The target is a UrcA family protein from Bradyrhizobium.

Target sequence: MALAGLATVSVVFPTAAAELDPIFAAIERHRDLSADYTAAVDISSRLEVGPEFEAADAIAGDRCRALLDHADALIRLEPTTIAGAIALMRYFASLEEWQTPADRCEERDHPTADWHQTFLSTLASALEKKTVQG

Starting binder: MNELEQALKKLLVNIAESKLKDDDLTEEEKENLIKFRDLIKNKMTPENAKTKEGKLEALKEILEFVKEYGKDMGFTDKKIENIAKAIEKVIEQV

Structure prediction before any mutation:
């Protein structure tokens, strides 16, 4: 049922500018990593303390690291289209705290800076360049 | 409101609400963050977005609030600058 809506949107899929914008794939990667993490936590949370729990917990830890590393990359990735900028803004406005690179967004010279600062700089740069082209 | 304006509204509200979760805010900072969030919600409305002039007035009022009260909301100068830039770039698209 969900695929029918995606198929309709895909009718105009070959627009070169939208397809080449790397931000859409990066957003989808972040969604996938978020789902992988929650699925791994669901598995470990059902296990009693012991070797099986420890193995599942290690997998959940690996998924968390992958998610946060990608989130850190995502806040630095400039969308190349206005549609991409809109998608990115909406996506980050919807995120839970555990999905963000809170600890990794800290600047070395400003340890209290948060990931919003980096993200807003990336967004402003993208809007200056990409929305002018239209 | 067009999609860019809707996206900016959601992002600005999220920034204010995320900051309000900080444990070390002064009462003044909390009050200014609440005013900022409420200003965004009350000014970026479908009614104000009916004309170009209404859109610009709303965005400029929010921009001026950030520039004047950003430190009093607990934001660094760099974060204030980046918020202001994002608003300014959306103003240019109106």
């Amino acid at each position: 049922m969900a695929l029918a809506g995606l198929a309709t949107v895909s009718v105009v899929f070959p627009t070169a500018a939208a397809e080449l914008d790397p931000i859409f794939a990066a957003i989808e990667r972040h969604r996938d990593l978020s789902a992988d993490y929650t699925a791994a936590v669901d598995i470990s949370s059902r296990l009693e303390v012991g070797p099986e729990f420890e193995a599942a917990d290690a997998i959940a830890g690996d998924r968390c690291r992958a998610l946060l590393d990608h989130a850190d990359a995502l806040i630095r990735l400039e969308p190349t289209t206005i549609a991409g900028a809109i998608a990115l803004m909406r996506y980050f406005a919807s995120l839970e705290e555990w999905q963000t690179p809170a600890d990794r967004c800290e600047e070395r010279d400003h340890p209290t800076a948060d990931w919003h600062q980096t993200f807003l700089s990336t967004l402003a740069s993208a809007l200056e360049k990409k929305t002018v082209q239209g | 409101m067009n999609e860019l304006e809707q996206a900016l509204k959601k992002l600005l509200v999220n920034i204010a609400e995320s900051k309000l979760k900080d444990d070390d805010l002064t009462e003044e900072e909390k009050e200014n963050l609440i005013k900022f969030r409420d200003l965004i919600k009350n000014k970026m409305t479908p009614e104000n977005a009916k004309t170009k002039e209404g859109k610009l007035e709303a965005l400029k009022e929010i921009l001026e609030f950030v520039k004047e009260y950003g430190k009093d909301m607990g934001f660094t100068d760099k974060k204030i600058e980046n918020i202001a830039k994002a608003i300014e770039k959306v103003i240019e698209q109106v």

All structures and binding effects described here come from computation, not experiment.

## Position 89

Changing the binder's lysine 89 to phenylalanine is predicted to be very helpful. On helix 5, the lysine lies against the target's Leu127 and Glu128. The ring keeps Leu127 and reaches the target's Ile82, a hydrophobic pair that probably suits it better than a charge. Binder Lys85 now forms a salt bridge with Glu128, and this variant becomes the working design.

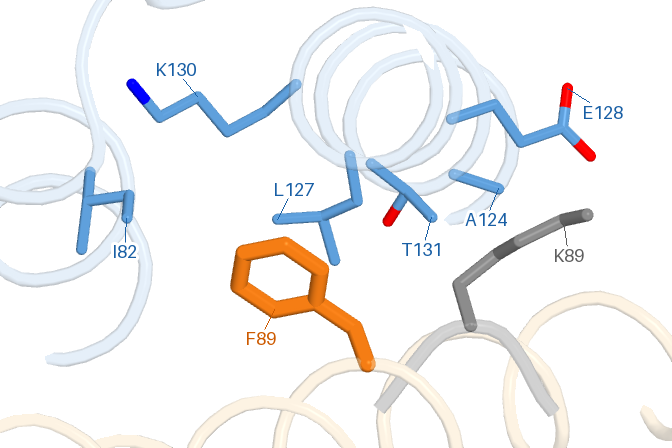
Lysine 89 (gray) to phenylalanine (orange), with target residues including Ile82, Leu127 and Glu128 in blue. Throughout, dashed lines are the polar contacts of just the one model drawn; the text counts only contacts that most of the models share.

## Positions 15 and 24

Isoleucine 15 to lysine, with aspartate 24 to lysine, is predicted to be very harmful. Position 15, on helix 1, trades hydrophobic contact with the target's Leu120 for polar bonds to its Asp114 and Gln117, and the binder shifts. Loop position 24 sheds a possible repulsion from target Asp109, but these gains apparently cannot offset the disturbed packing.

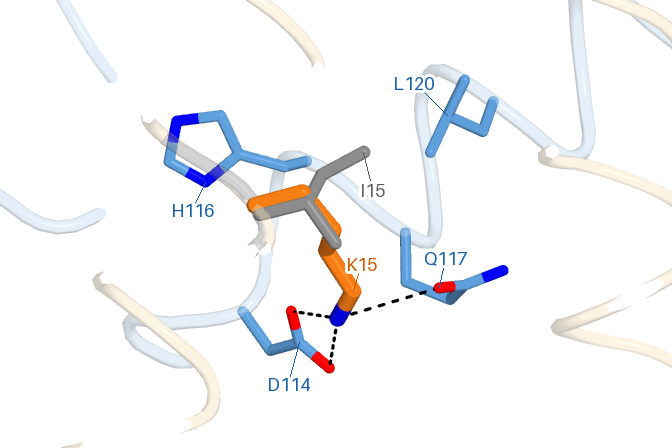
Isoleucine 15 to lysine near target Asp114, Gln117 and Leu120, with the old binder overlaid on the new pose.

## Positions 14 and 89

Substantial harm is predicted for asparagine 14 to aspartate plus phenylalanine 89 to arginine. Binder Asp14 keeps a hydrogen bond to the target's His116 but leaves its Ala93. The arginine pairs with target Glu128 while losing target Ile82. Either loss of nonpolar contact could matter.

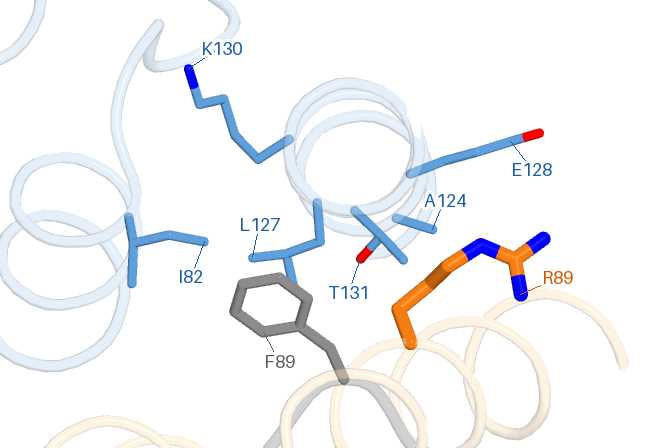
Phenylalanine 89 to arginine, beside target Ile82, Leu127 and Glu128.

## Position 11

On its own, leucine 11 to lysine is predicted to be very harmful. This helix 1 leucine nestles against the target's Met89 and Phe119, and with lysine the binder cannot be placed reliably. The likely cause is the cost of burying a charge among hydrophobic residues.

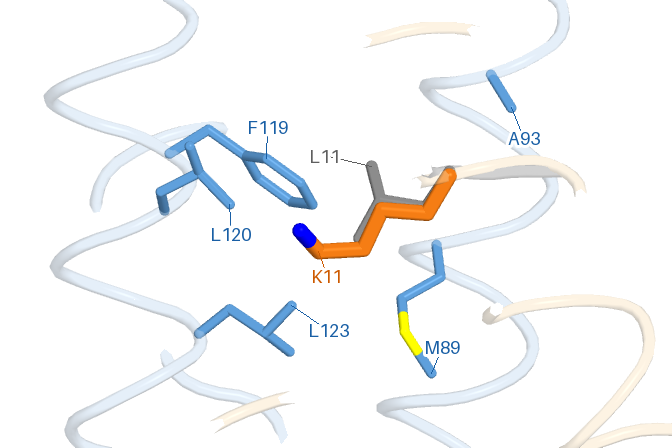
Leucine 11 to lysine, overlaid on the earlier pose near target Met89 and Phe119.

## Position 92

Shortening glutamate 92 to aspartate is predicted to be harmless, with no real gain, so the glutamate stays. Neither side chain makes lasting contact with the target from this spot on helix 5.

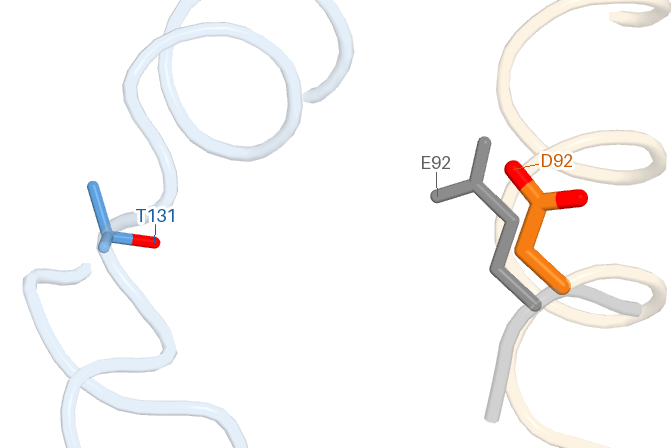
Glutamate 92 to aspartate, shown with target Thr131.

## Positions 4 and 21

Together, leucine 4 to isoleucine and lysine 21 to asparagine are predicted to be severely harmful. Both lie on helix 1, where Leu4 touches target Ile86 and Lys21 has no regular partner. No dependable complex emerges, which the contacts alone do not explain.

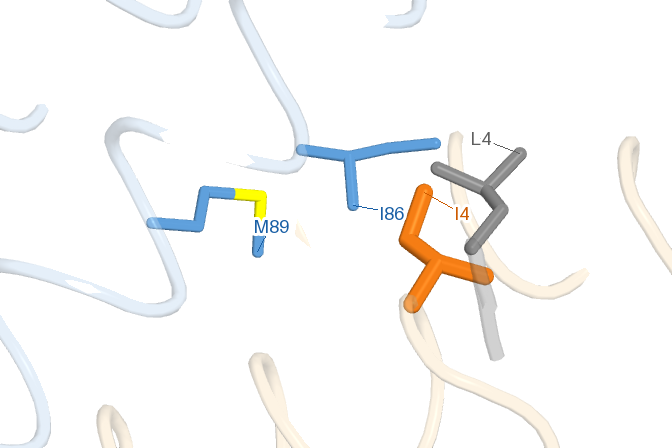
Leucine 4 to isoleucine, with target Ile86 and Met89.

## Positions 11 and 82

Pairing leucine 11 to lysine with asparagine 82 to arginine is predicted to be very harmful, leaving the binder's placement uncertain. In the working design, Asn82 on helix 5 touches the target's Leu120 and Ala124 and hydrogen-bonds to its Ser121. Since the lysine is damaging alone, this variant says little about the arginine.

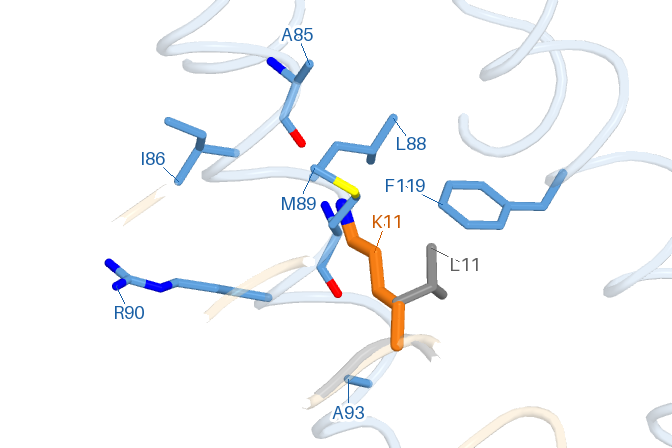
Leucine 11 to lysine, superimposed on the earlier pose beside target Met89, Ala93 and Phe119.

## Positions 15 and 86

The prediction for isoleucine 15 to valine with alanine 86 to glutamate is strongly harmful, with no clear binding arrangement. Valine has less reach toward target Leu120, while glutamate puts a charge where a small helix 5 alanine grazes target Leu127. Either might spoil the hydrophobic packing.

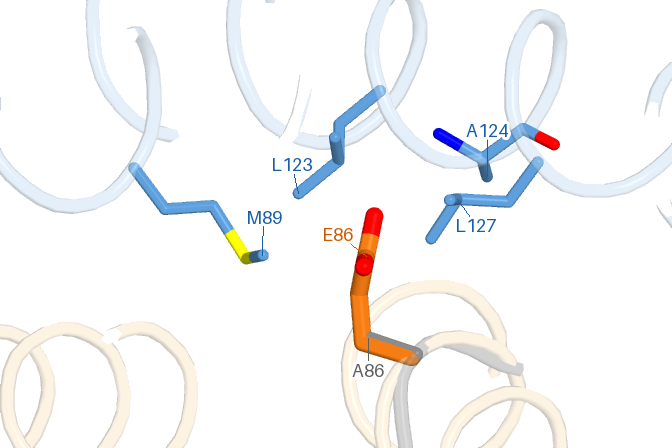
Alanine 86 to glutamate, overlaid on the earlier pose near target Leu123 and Leu127.

## Positions 14 and 89 again

Asparagine 14 to aspartate, now with phenylalanine 89 to tyrosine, is predicted to be very harmful. The binder finds no convincing fit. Tyrosine's hydroxyl may suit the target's Ile82 and Leu127 poorly, but the aspartate appears in both variants at these positions and could also be responsible.

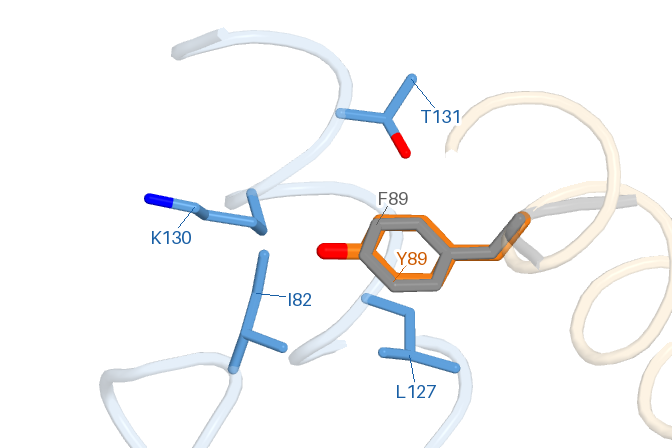
Phenylalanine 89 to tyrosine, placed on the earlier pose by target Ile82 and Leu127.

## Positions 14 and 22

Asparagine 14 to serine plus aspartate 22 to arginine is predicted to be helpful, and both join the working design. Serine stays against the target's Ala93 but gives up the hydrogen bond to its His116. Loop position 22 has no consistent target partner before or after, so the contacts leave the gain unexplained.

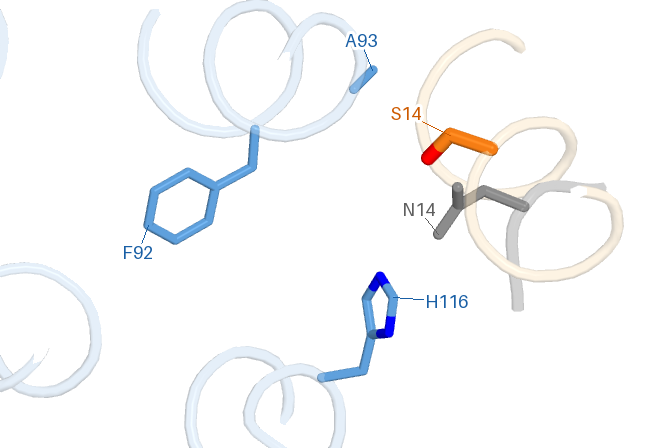
Asparagine 14 to serine, with target Phe92, Ala93 and His116.

## Positions 4 and 15

Combining leucine 4 to serine with isoleucine 15 to leucine is predicted to be highly harmful. Serine only brushes target Ile86, and the new leucine touches the target's His116 and Gln117 but misses its Leu120. The binder shifts, and its Glu3 and Ala7 also lose Ile86, suggesting that helix 1 is less well anchored.

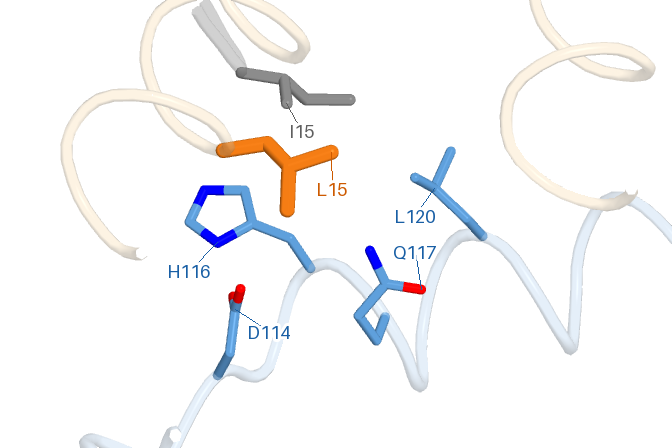
Isoleucine 15 to leucine, near target His116, Gln117 and Leu120.

## Positions 4 and 82

Leucine 4 to phenylalanine with asparagine 82 to glutamine is predicted to be harmless but no better, and neither is kept. The ring adds the target's Met89 and Leu127 to its Ile86 contact. Glutamine remains against target Leu120 but loses the hydrogen bond to target Ser121. Gains and losses may cancel.

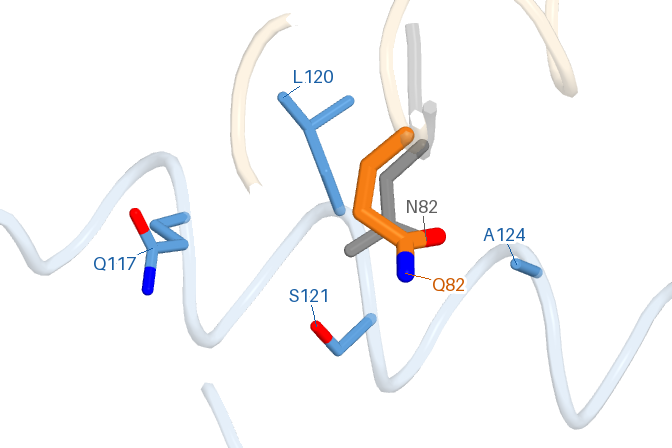
Asparagine 82 to glutamine, beside target Leu120, Ser121 and Ala124.

## Positions 22 and 82

A large harmful effect is predicted for arginine 22 to asparagine with asparagine 82 to arginine. No trustworthy complex results. A long, charged side chain may not fit by the target's Leu120 and Ser121, though the loop substitution could contribute too.

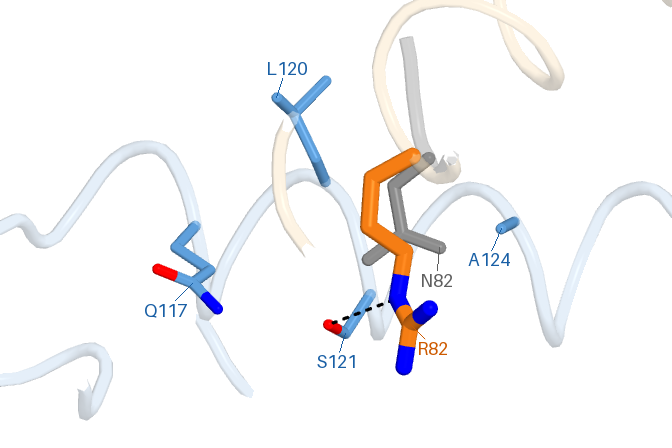
Asparagine 82 to arginine, with target Gln117, Leu120 and Ser121.

## Positions 82 and 92

Asparagine 82 to isoleucine plus glutamate 92 to leucine is predicted to be very harmful, and the binding geometry becomes uncertain. Isoleucine's side chain cannot hydrogen-bond to target Ser121. That seems the likelier cause, as the glutamate only skims target Thr131, but neither substitution is tested alone.

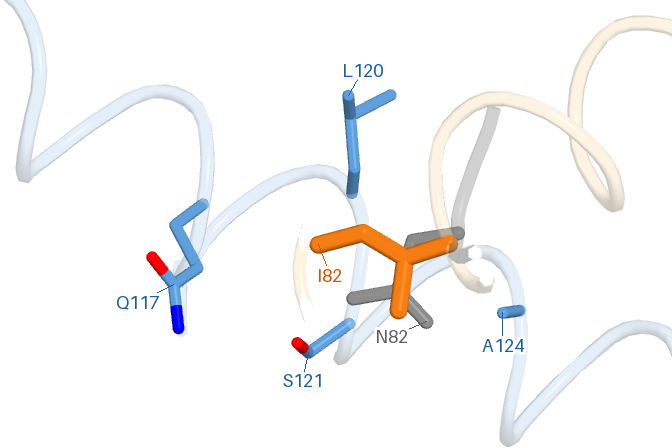
Asparagine 82 to isoleucine, near target Leu120, Ser121 and Ala124.

## Positions 3 and 7

Changing glutamate 3 to arginine and alanine 7 to serine is predicted to be severely harmful, with no well-defined complex. On helix 1, the glutamate lies against the target's Ile86 and Arg90, and the alanine against its Ile86 and Met89. Arginine may repel Arg90, while serine brings a hydroxyl into a nonpolar contact.

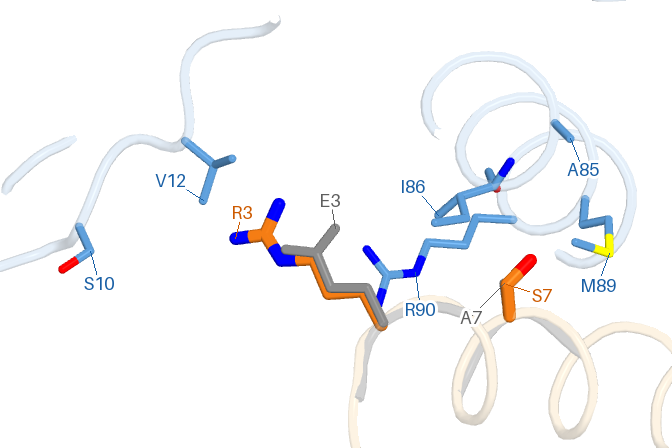
Alanine 7 to serine and glutamate 3 to arginine, overlaid on the earlier pose near target Ile86, Met89 and Arg90.

## Positions 10 and 85

Lysine 10 to glutamate with lysine 85 to isoleucine is predicted to be helpful, and both are kept. Position 10 on helix 1 goes from grazing target Ala93 to forming a salt bridge with target Arg90, which loses its hydrogen bond to binder Gln6. On helix 5, isoleucine gives up the salt bridge to target Glu128 but still rests against it and target Ala124. The new charge pair, the more hydrophobic packing, or both may account for the gain.

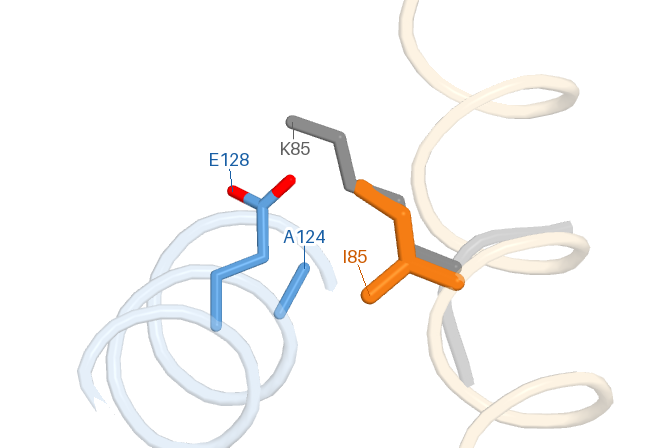
Lysine 85 to isoleucine, beside target Ala124 and Glu128.

## What the target wants

The best design overall carries lysine 10 to glutamate, asparagine 14 to serine, aspartate 22 to arginine, lysine 85 to isoleucine and lysine 89 to phenylalanine. It is predicted to be far better than the start, with a confidently modelled interface.

Final binder: MNELEQALKELLVSIAESKLKRDDLTEEEKENLIKFRDLIKNKMTPENAKTKEGKLEALKEILEFVKEYGKDMGFTDKKIENIAIAIEFVIEQV

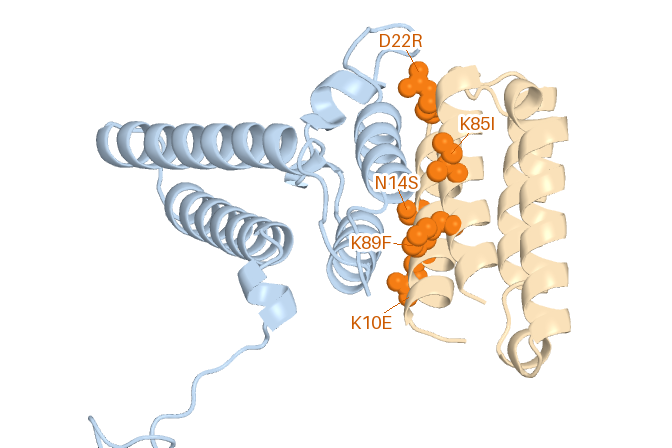
The final complex, with the target pale blue, the binder pale orange and the substituted side chains as orange spheres.

The predictions favor a hydrophobic face built from binder helices 1 and 5. On helix 1, a bulky nonpolar residue at 4 and a small alanine at 7 cover target Ile86, Leu11 meets the target's Met89 and Phe119, and Ile15 reaches target Leu120. On helix 5, phenylalanine at 89, against the target's Ile82 and Leu127, gives the clearest single gain.

Around this core, the favored design has glutamate at 10 facing target Arg90, serine at 14, isoleucine at 85 and a neutral amide at 82 beside target Ser121. Binder Thr76 and Lys79 make polar bonds to the target's Gln117 and Asp114, though neither is varied.

The predictions disfavor lysine at 11 most directly. Paired substitutions also caution against charges at 15, 82, 86 and 89, aspartate at 14, and trading hydrophobic packing for a salt bridge.